Client: My target is the bacterial addiction module toxin RelE: MQTVIETEEYLKDAKRVGLSEQERMSIVEYFARHPDAGDEIQGTGGARKVRFAGKGKGKRGGYRVITFFSGTDIPVFLLNVFAKNERIDLSQAERNELKVILGTLAAAYRRKRAR

The starting binder is a nanobody: QVQLQESGGGLVAAGGSLRLSCAASGNTDWIISMGWYRQAPGKERELVASINSNGSTKYADSVKGRFTISRDNAKNTVYLAMASLKPEDTAVYYCAAKVLDPGRIFVRLADGIAYWGQGTQVTVSS

Backbone model:
């Protein structure tokens, strides 16, 4: 099982879209067992998108979780979560910026571990 | 916490050259990009040149072909080589670093915390 980190932005998203504590726990456990799950977002250097079915009532249908997976030697990061009706199209410029940021994150974690 | 120390400014005749240096210290492993901005009197601070952690560079149109940004990874130091200087290049030049905050990464906007040097004056006489 791999370490999973819920970022502050992910936790803000989770509150905004109304994820229960049980749903948060289930998502964490899923990525701990399947850290490379989902479809890679092209040009981002490792961001991935995974759909989850919602357990919510009313109009909630499901969620899309954005993760960063770089290898088994560093944690998988939960970056954002969106409701299924939210738009998450990224421009090429946004993808390029995210690639630099995610590469920096991975390199920094690997240097921390090497010490 | 990243600290930036600039050096290399001064007075130079038009057509001359200067090299600015910016040494970074502190938590430098988290730097996403470093660069130079300048502010002339009565004007807004503008980007001059930047270099990302992957080596990619950007330049303002007004300095392309005359200025070169480079980085010495071993010293965590960024340089701005300025050639063919013009009076219009007169400004205070600021080093800046964009530093990753791991808790604030998000897909749409991954903003870091900006750190600034104290500024160094470049004056180009005609």
């Amino acid at each position: 099982m791999q370490t999973v980190i819920e970022t502050e932005e992910y936790l803000k998203d989770a509150k905004r879209v109304g994820l229960s504590e049980q749903e948060r726990m289930s998502i964490v456990e899923y990525f701990a067992r399947h850290p490379d799950a989902g479809d890679e977002i092209q040009g981002t250097g490792g961001a991935r998108k995974v759909r989850f079915a919602g357990k919510g009532k009313g109009k909630r249908g499901g969620y899309r979780v954005i993760t960063f997976f770089s290898g088994t030697d560093i944690p998988v990061f939960l970056l954002n979560v969106f409701a299924k009706n939210e738009r998450i199209d990224l421009s090429q410029a946004e993808r390029n910026e995210l690639k630099v940021i995610l590469g920096t994150l991975a390199a920094a974690y690997r240097r921390k571990r090497a010490r | 916490q990243v600290q930036l120390q600039e050096s290399g400014g001064g007075l130079v005749a038009a057509g001359g050259s200067l090299r600015l240096s910016c040494a970074a210290s502190g938590n430098t492993d988290w730097i996403i990009s470093m660069g130079w901005y300048r502010q002339a009197p009565g004007k807004e601070r503008e980007l001059v040149a930047s270099i990302n952690s992957n080596g990619s560079t950007k330049y303002a149109d007004s300095v392309k072909g005359r200025f070169t940004i480079s980085r010495d990874n071993a010293k965590n130091t960024v340089y701005l080589a300025m050639a063919s200087l013009k009076p219009e290049d007169t400004a205070v030049y600021y080093c800046a670093a964009k530093v990753l905050d791991p808790g604030r990464i998000f897909v749409r906007l991954a903003d870091g915390i900006a750190y600034w040097g104290q500024g160094t004056q470049v004056t180009v006489s005609s």

Where do they meet?

Consultant: At a site built from helices, strands and a loop. With each chain numbered sequentially, not by an antibody scheme, the binder's CDR3 covers hydrophobic target residues including L79, L90, I101 and L105. CDR2 meets target V100 and T104, while CDR1 reaches target A108 and R111. All structures and binding changes here are computed predictions, not measurements.

Client: What happens with the binder replacements D29N and I31V?

Consultant: Computed binding stays about level, so the start remains our baseline. In CDR1, D29 forms a salt bridge with target R111, and I31 grazes target T104. Asparagine removes the charge, but this design cannot be placed reliably, so the contacts don't explain the result.

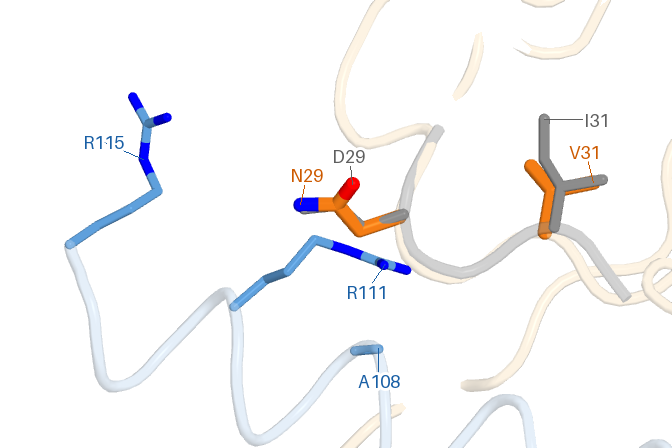
D29N and I31V near target A108, R111 and R115, with old side chains gray, new ones orange and target residues blue. The close-ups each come from a single predicted structure, whose polar contacts are dashed; the text counts only contacts that most of the models share.

Client: And S53R, I105L and F106Y together?

Consultant: There is little computed change, and the baseline stays. Binder position 53 in CDR2 trades its hydrogen bond to target T104 for packing. In CDR3, position 105 leaves target L79, I101 and L105 and only brushes T7, while position 106 loosens against target E9.

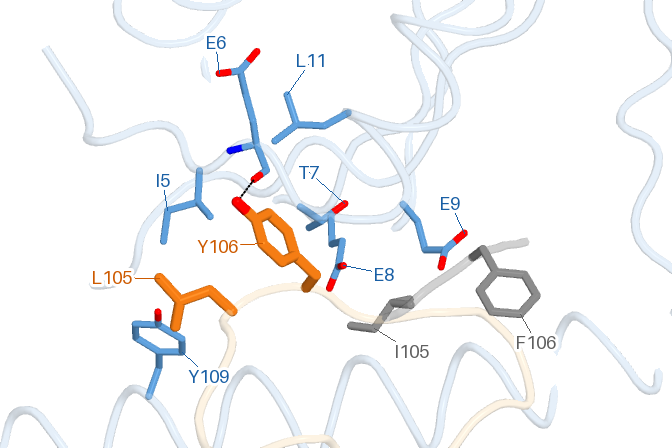
I105L and F106Y near target T7, E8 and E9, with the old binder laid onto the new pose.

Client: What about P102T?

Consultant: Computed binding goes down, so proline stays. This CDR3 residue only skims target T7 and L105, and the threonine design has no dependable pose. Proline may help by restricting the loop's shape.

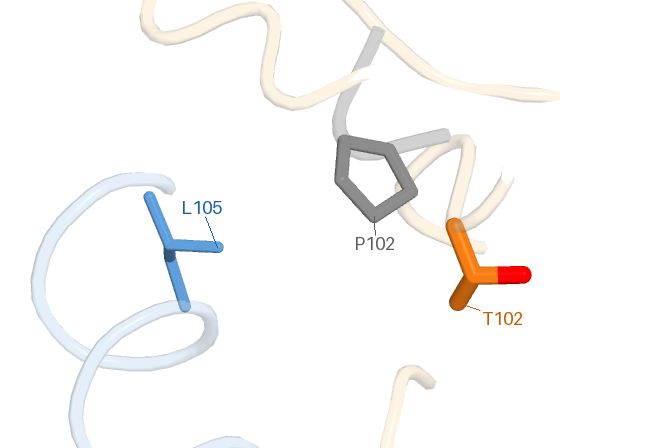
P102T beside target L105, with the variant laid onto the earlier pose.

Client: How do V107I and R108Y fare?

Consultant: Computed binding goes up, making this the baseline. In CDR3, I107 keeps valine's contacts with target I66, N80 and L90, including the backbone hydrogen bond to N80, and adds F82 and L98. Binder Y108 gives up arginine's salt bridge to target E94, retains the hydrogen bond to the D89 backbone, and rests against D89 and L90. Fuller hydrophobic packing probably helps, though neither replacement is isolated.

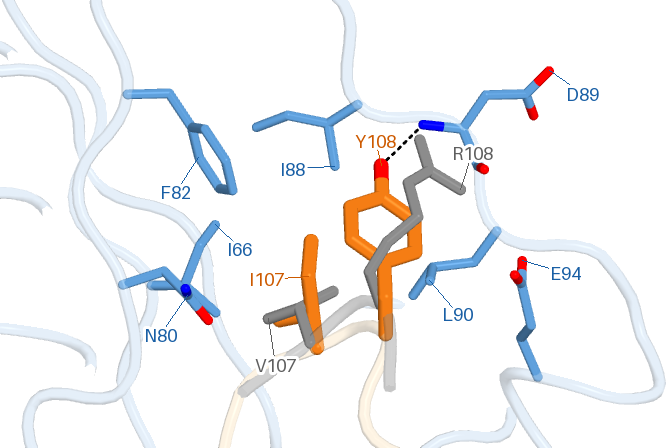
V107I and R108Y among target I66, N80, F82, D89, L90 and E94.

Client: What do D29S, S53G and Y108A do to that baseline?

Consultant: They send computed binding sharply down and are dropped. In the baseline, binder D29 pairs with target R111 and R115, binder S53 hydrogen-bonds to target T104, and binder Y108 lies against target D89 and L90. Shrinking them all plausibly weakens several anchors, but no reliable pose shows which matters most.

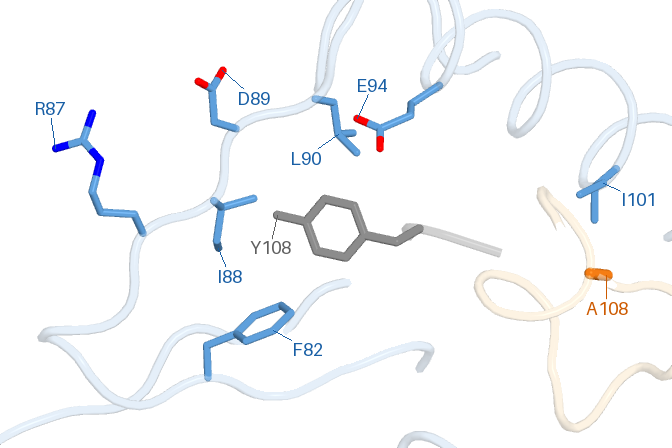
Y108A near target F82, D89 and L90, with the variant laid onto the earlier pose.

Client: And L100Y, F106Y and I107T?

Consultant: This design is computed to be strongly unfavorable, so the baseline holds. Within CDR3, L100 ordinarily sits against target T104 and L105, F106 against target N80, and I107 in the hydrophobic patch around target F82. Polar threonine may suit that patch poorly, and tyrosine may crowd position 100, though the new arrangement is uncertain.

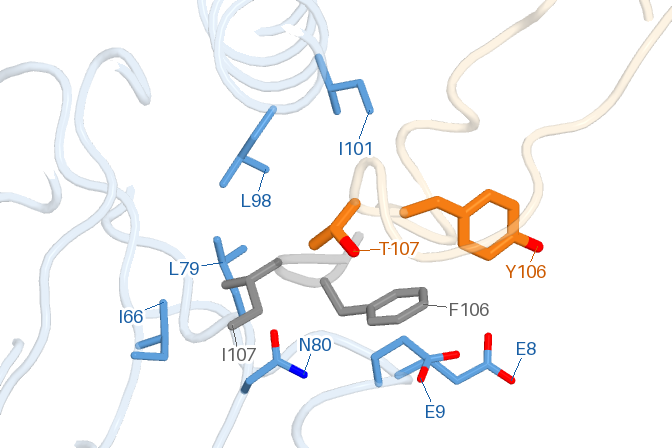
I107T and F106Y near target E9, I66, N80 and L98, with the variant laid onto the earlier pose.

Client: What does L100R do alone?

Consultant: Computed binding falls steeply, and leucine is kept. No trustworthy pose emerges, but a long, charged arginine seems a poor substitute for leucine's compact, nonpolar contact with target T104 and L105.

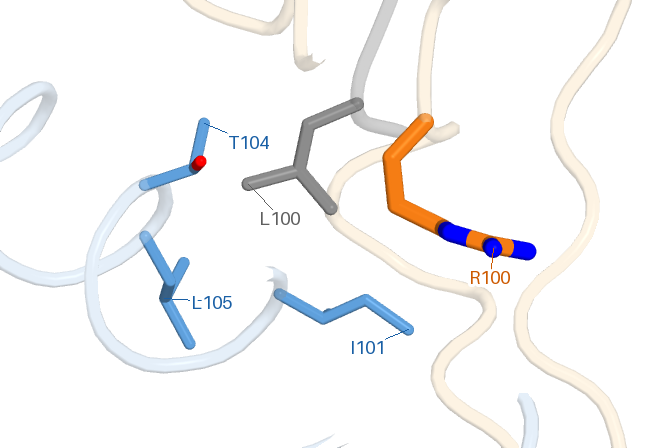
L100R beside target I101, T104 and L105.

Client: How about S53A?

Consultant: Computed binding is essentially unchanged, and serine stays. Alanine loses the hydrogen bond to target T104 and lies only lightly against V100 and T104, suggesting that this bond contributes little.

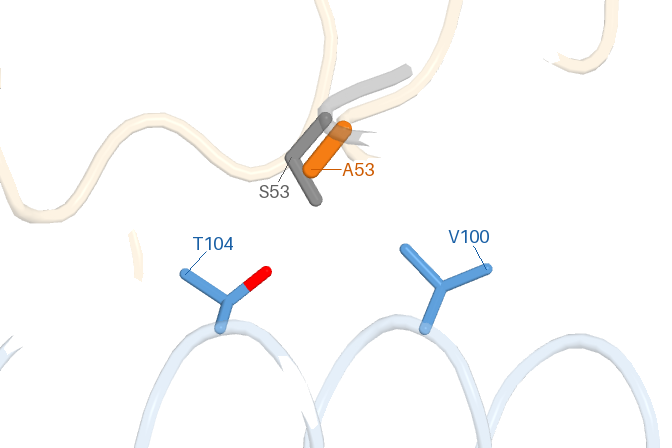
S53A beside target V100 and T104.

Client: And G103S?

Consultant: It is computed to be about neutral and isn't carried forward. In CDR3, glycine makes backbone hydrogen bonds with target E8 and E9. Serine keeps only the E8 bond and packs there, while binder R104 gains a salt bridge to E8. The gains and loss may cancel.

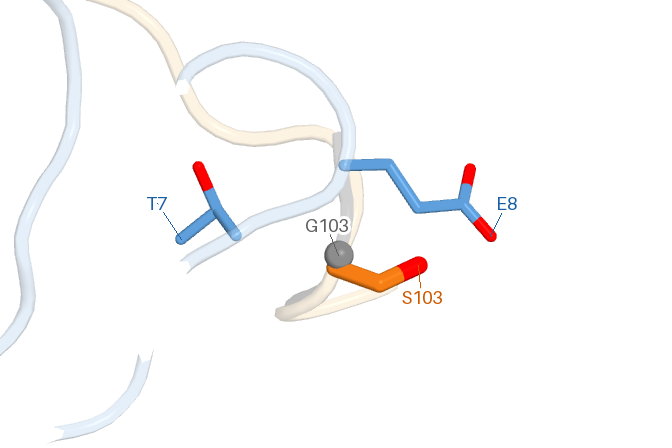
G103S beside target T7 and E8.

Client: What follows from I105A?

Consultant: Computed binding drops, so the baseline stands. Binder I105 nestles among target L79, I101 and L105, where a strand meets a helix. Alanine is probably too short to fill that space, although the design's placement is unresolved.

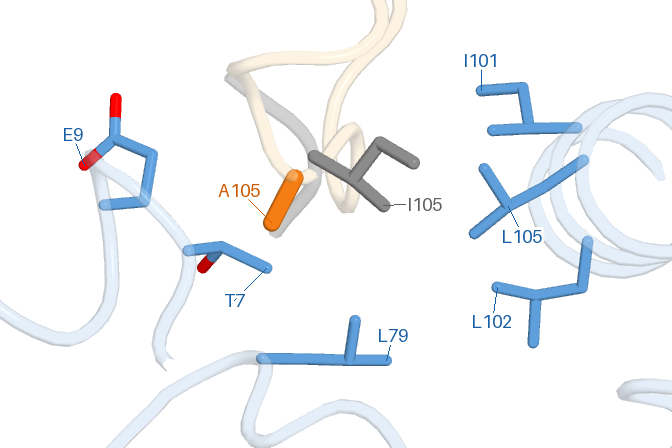
I105A among target L79, I101, L102 and L105.

Client: What about L100F with R104E?

Consultant: The pair is computed to be highly unfavorable and is set aside. Binder L100 contacts target T104 and L105, while binder R104 just reaches target E8 and E9. With no convincing pose, I can only infer that glutamate is repelled by those acids or that the ring fits badly. Every design replacing L100 so far fares much worse.

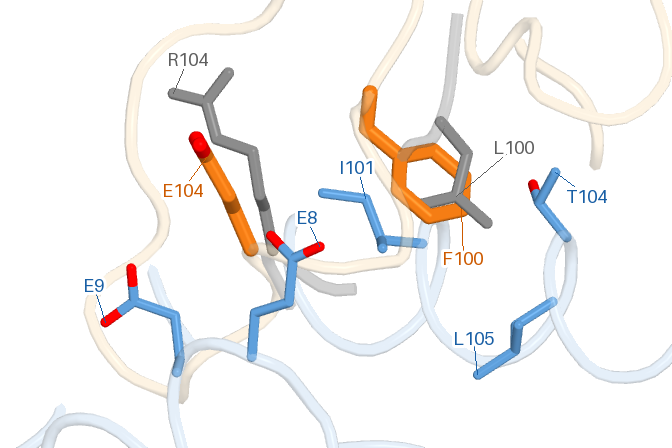
L100F and R104E near target E8, E9, I101, T104 and L105.

Client: And F106G?

Consultant: Computed binding rises, and G106 joins the baseline. Phenylalanine leans on target N80, whereas glycine makes only glancing contact with target E9, L79, N80 and L98. These contacts don't explain the gain. Perhaps losing the ring, or freeing the backbone, lets neighboring CDR3 residues settle better.

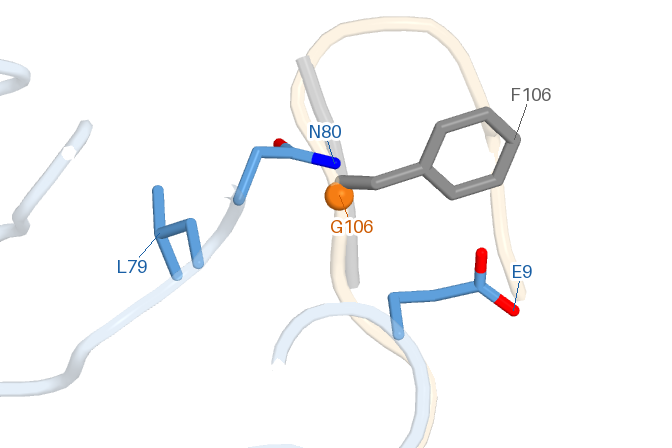
F106G near target E9, L79 and N80.

Client: How do I105L and I113T compare with that?

Consultant: They are computed to be favorable, and both are carried forward. The binder's new L105 keeps the backbone hydrogen bond to target T7 and packing with L79 and I101, but loses target L105. Binder L100 also loses its packing with target T104, and binder I107 with target I66. CDR3 position 113 has no stable target contact before or after, so the contacts leave this gain unexplained.

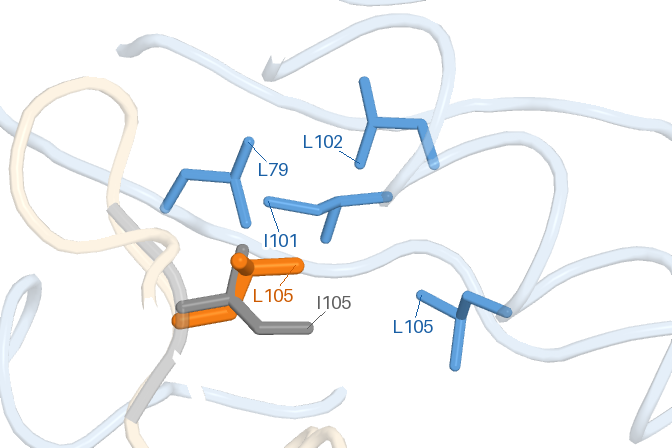
I105L among target L79, I101, L102 and L105.

Client: What happens with D29S and N54R?

Consultant: Computed binding goes down, and neither is kept. Binder S29 loses the salt bridge to target R111 and merely skirts that helix. In CDR2, N54 hardly meets target V100; arginine packs against V100 and K99, but brings its positive charge close to that lysine. Lost attraction, added repulsion or both could be responsible.

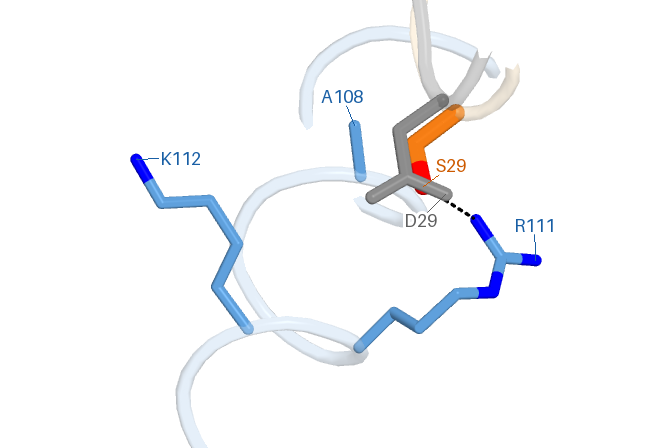
D29S near target A108, R111 and K112.

Client: And W30L, M34T and K98R?

Consultant: Together they raise computed binding and become the baseline. In CDR1, W30 covers target L105, A108 and Y109; leucine retains only A108, which binder D29 now also contacts. Binder positions 34 in CDR1 and 98 in CDR3 make no persistent target contact either way. The contacts offer no clear cause, and no single replacement can take the credit.

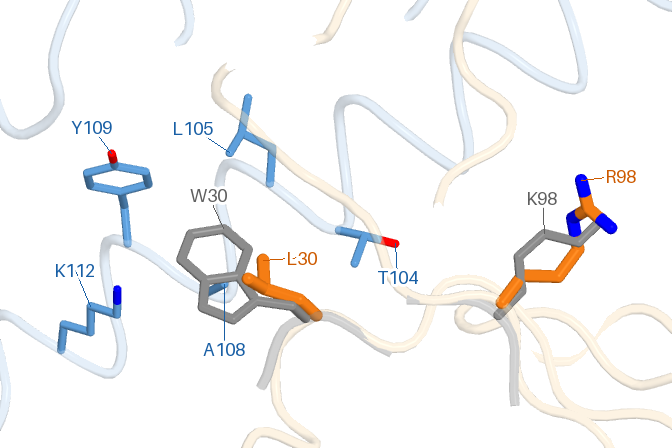
W30L and K98R with target L105, A108 and Y109.

Client: Which design is best overall?

Consultant: The one carrying W30L, M34T, K98R, I105L, F106G, V107I, R108Y and I113T: QVQLQESGGGLVAAGGSLRLSCAASGNTDLIISTGWYRQAPGKERELVASINSNGSTKYADSVKGRFTISRDNAKNTVYLAMASLKPEDTAVYYCAARVLDPGRLGIYLADGTAYWGQGTQVTVSS

Its computed binding is far above the start's, and its predicted interface is moderately confident.

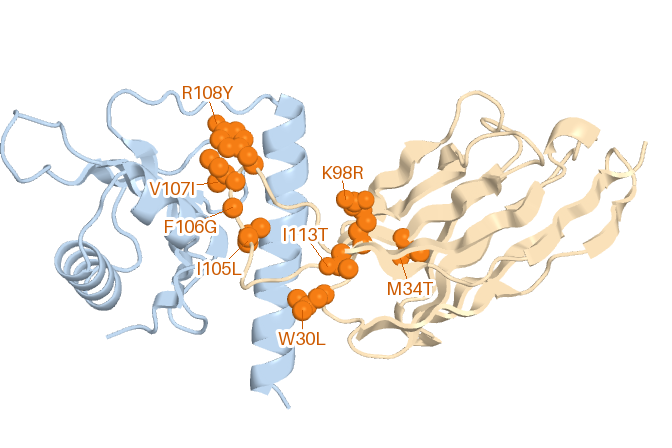
The final complex, with the target pale blue, the binder pale orange and side chains that differ from the start as orange spheres.

Client: So what does this target want from a binder?

Consultant: The predictions favor a CDR3 with branched hydrophobic side chains: leucine at 100 against target I101 and L105, leucine or isoleucine at 105 against target L79 and I101, and isoleucine at 107 against target F82, L90 and L98. They also favor glycine at 106 and, alongside I107, tyrosine at 108. Hydrogen bonds involving backbone atoms tie this loop to target T7, E8, N80 and D89.

Around that core, they favor keeping binder P102, acidic D29 opposite target R111, and basic R104 opposite target E8. Binder position 53 looks tolerant. They argue against arginine at 100 and alanine at 105. Less certainly, because these come in combinations, they disfavor aromatic rings at 100, threonine at 107, alanine at 108, and like charges facing target E8 or K99.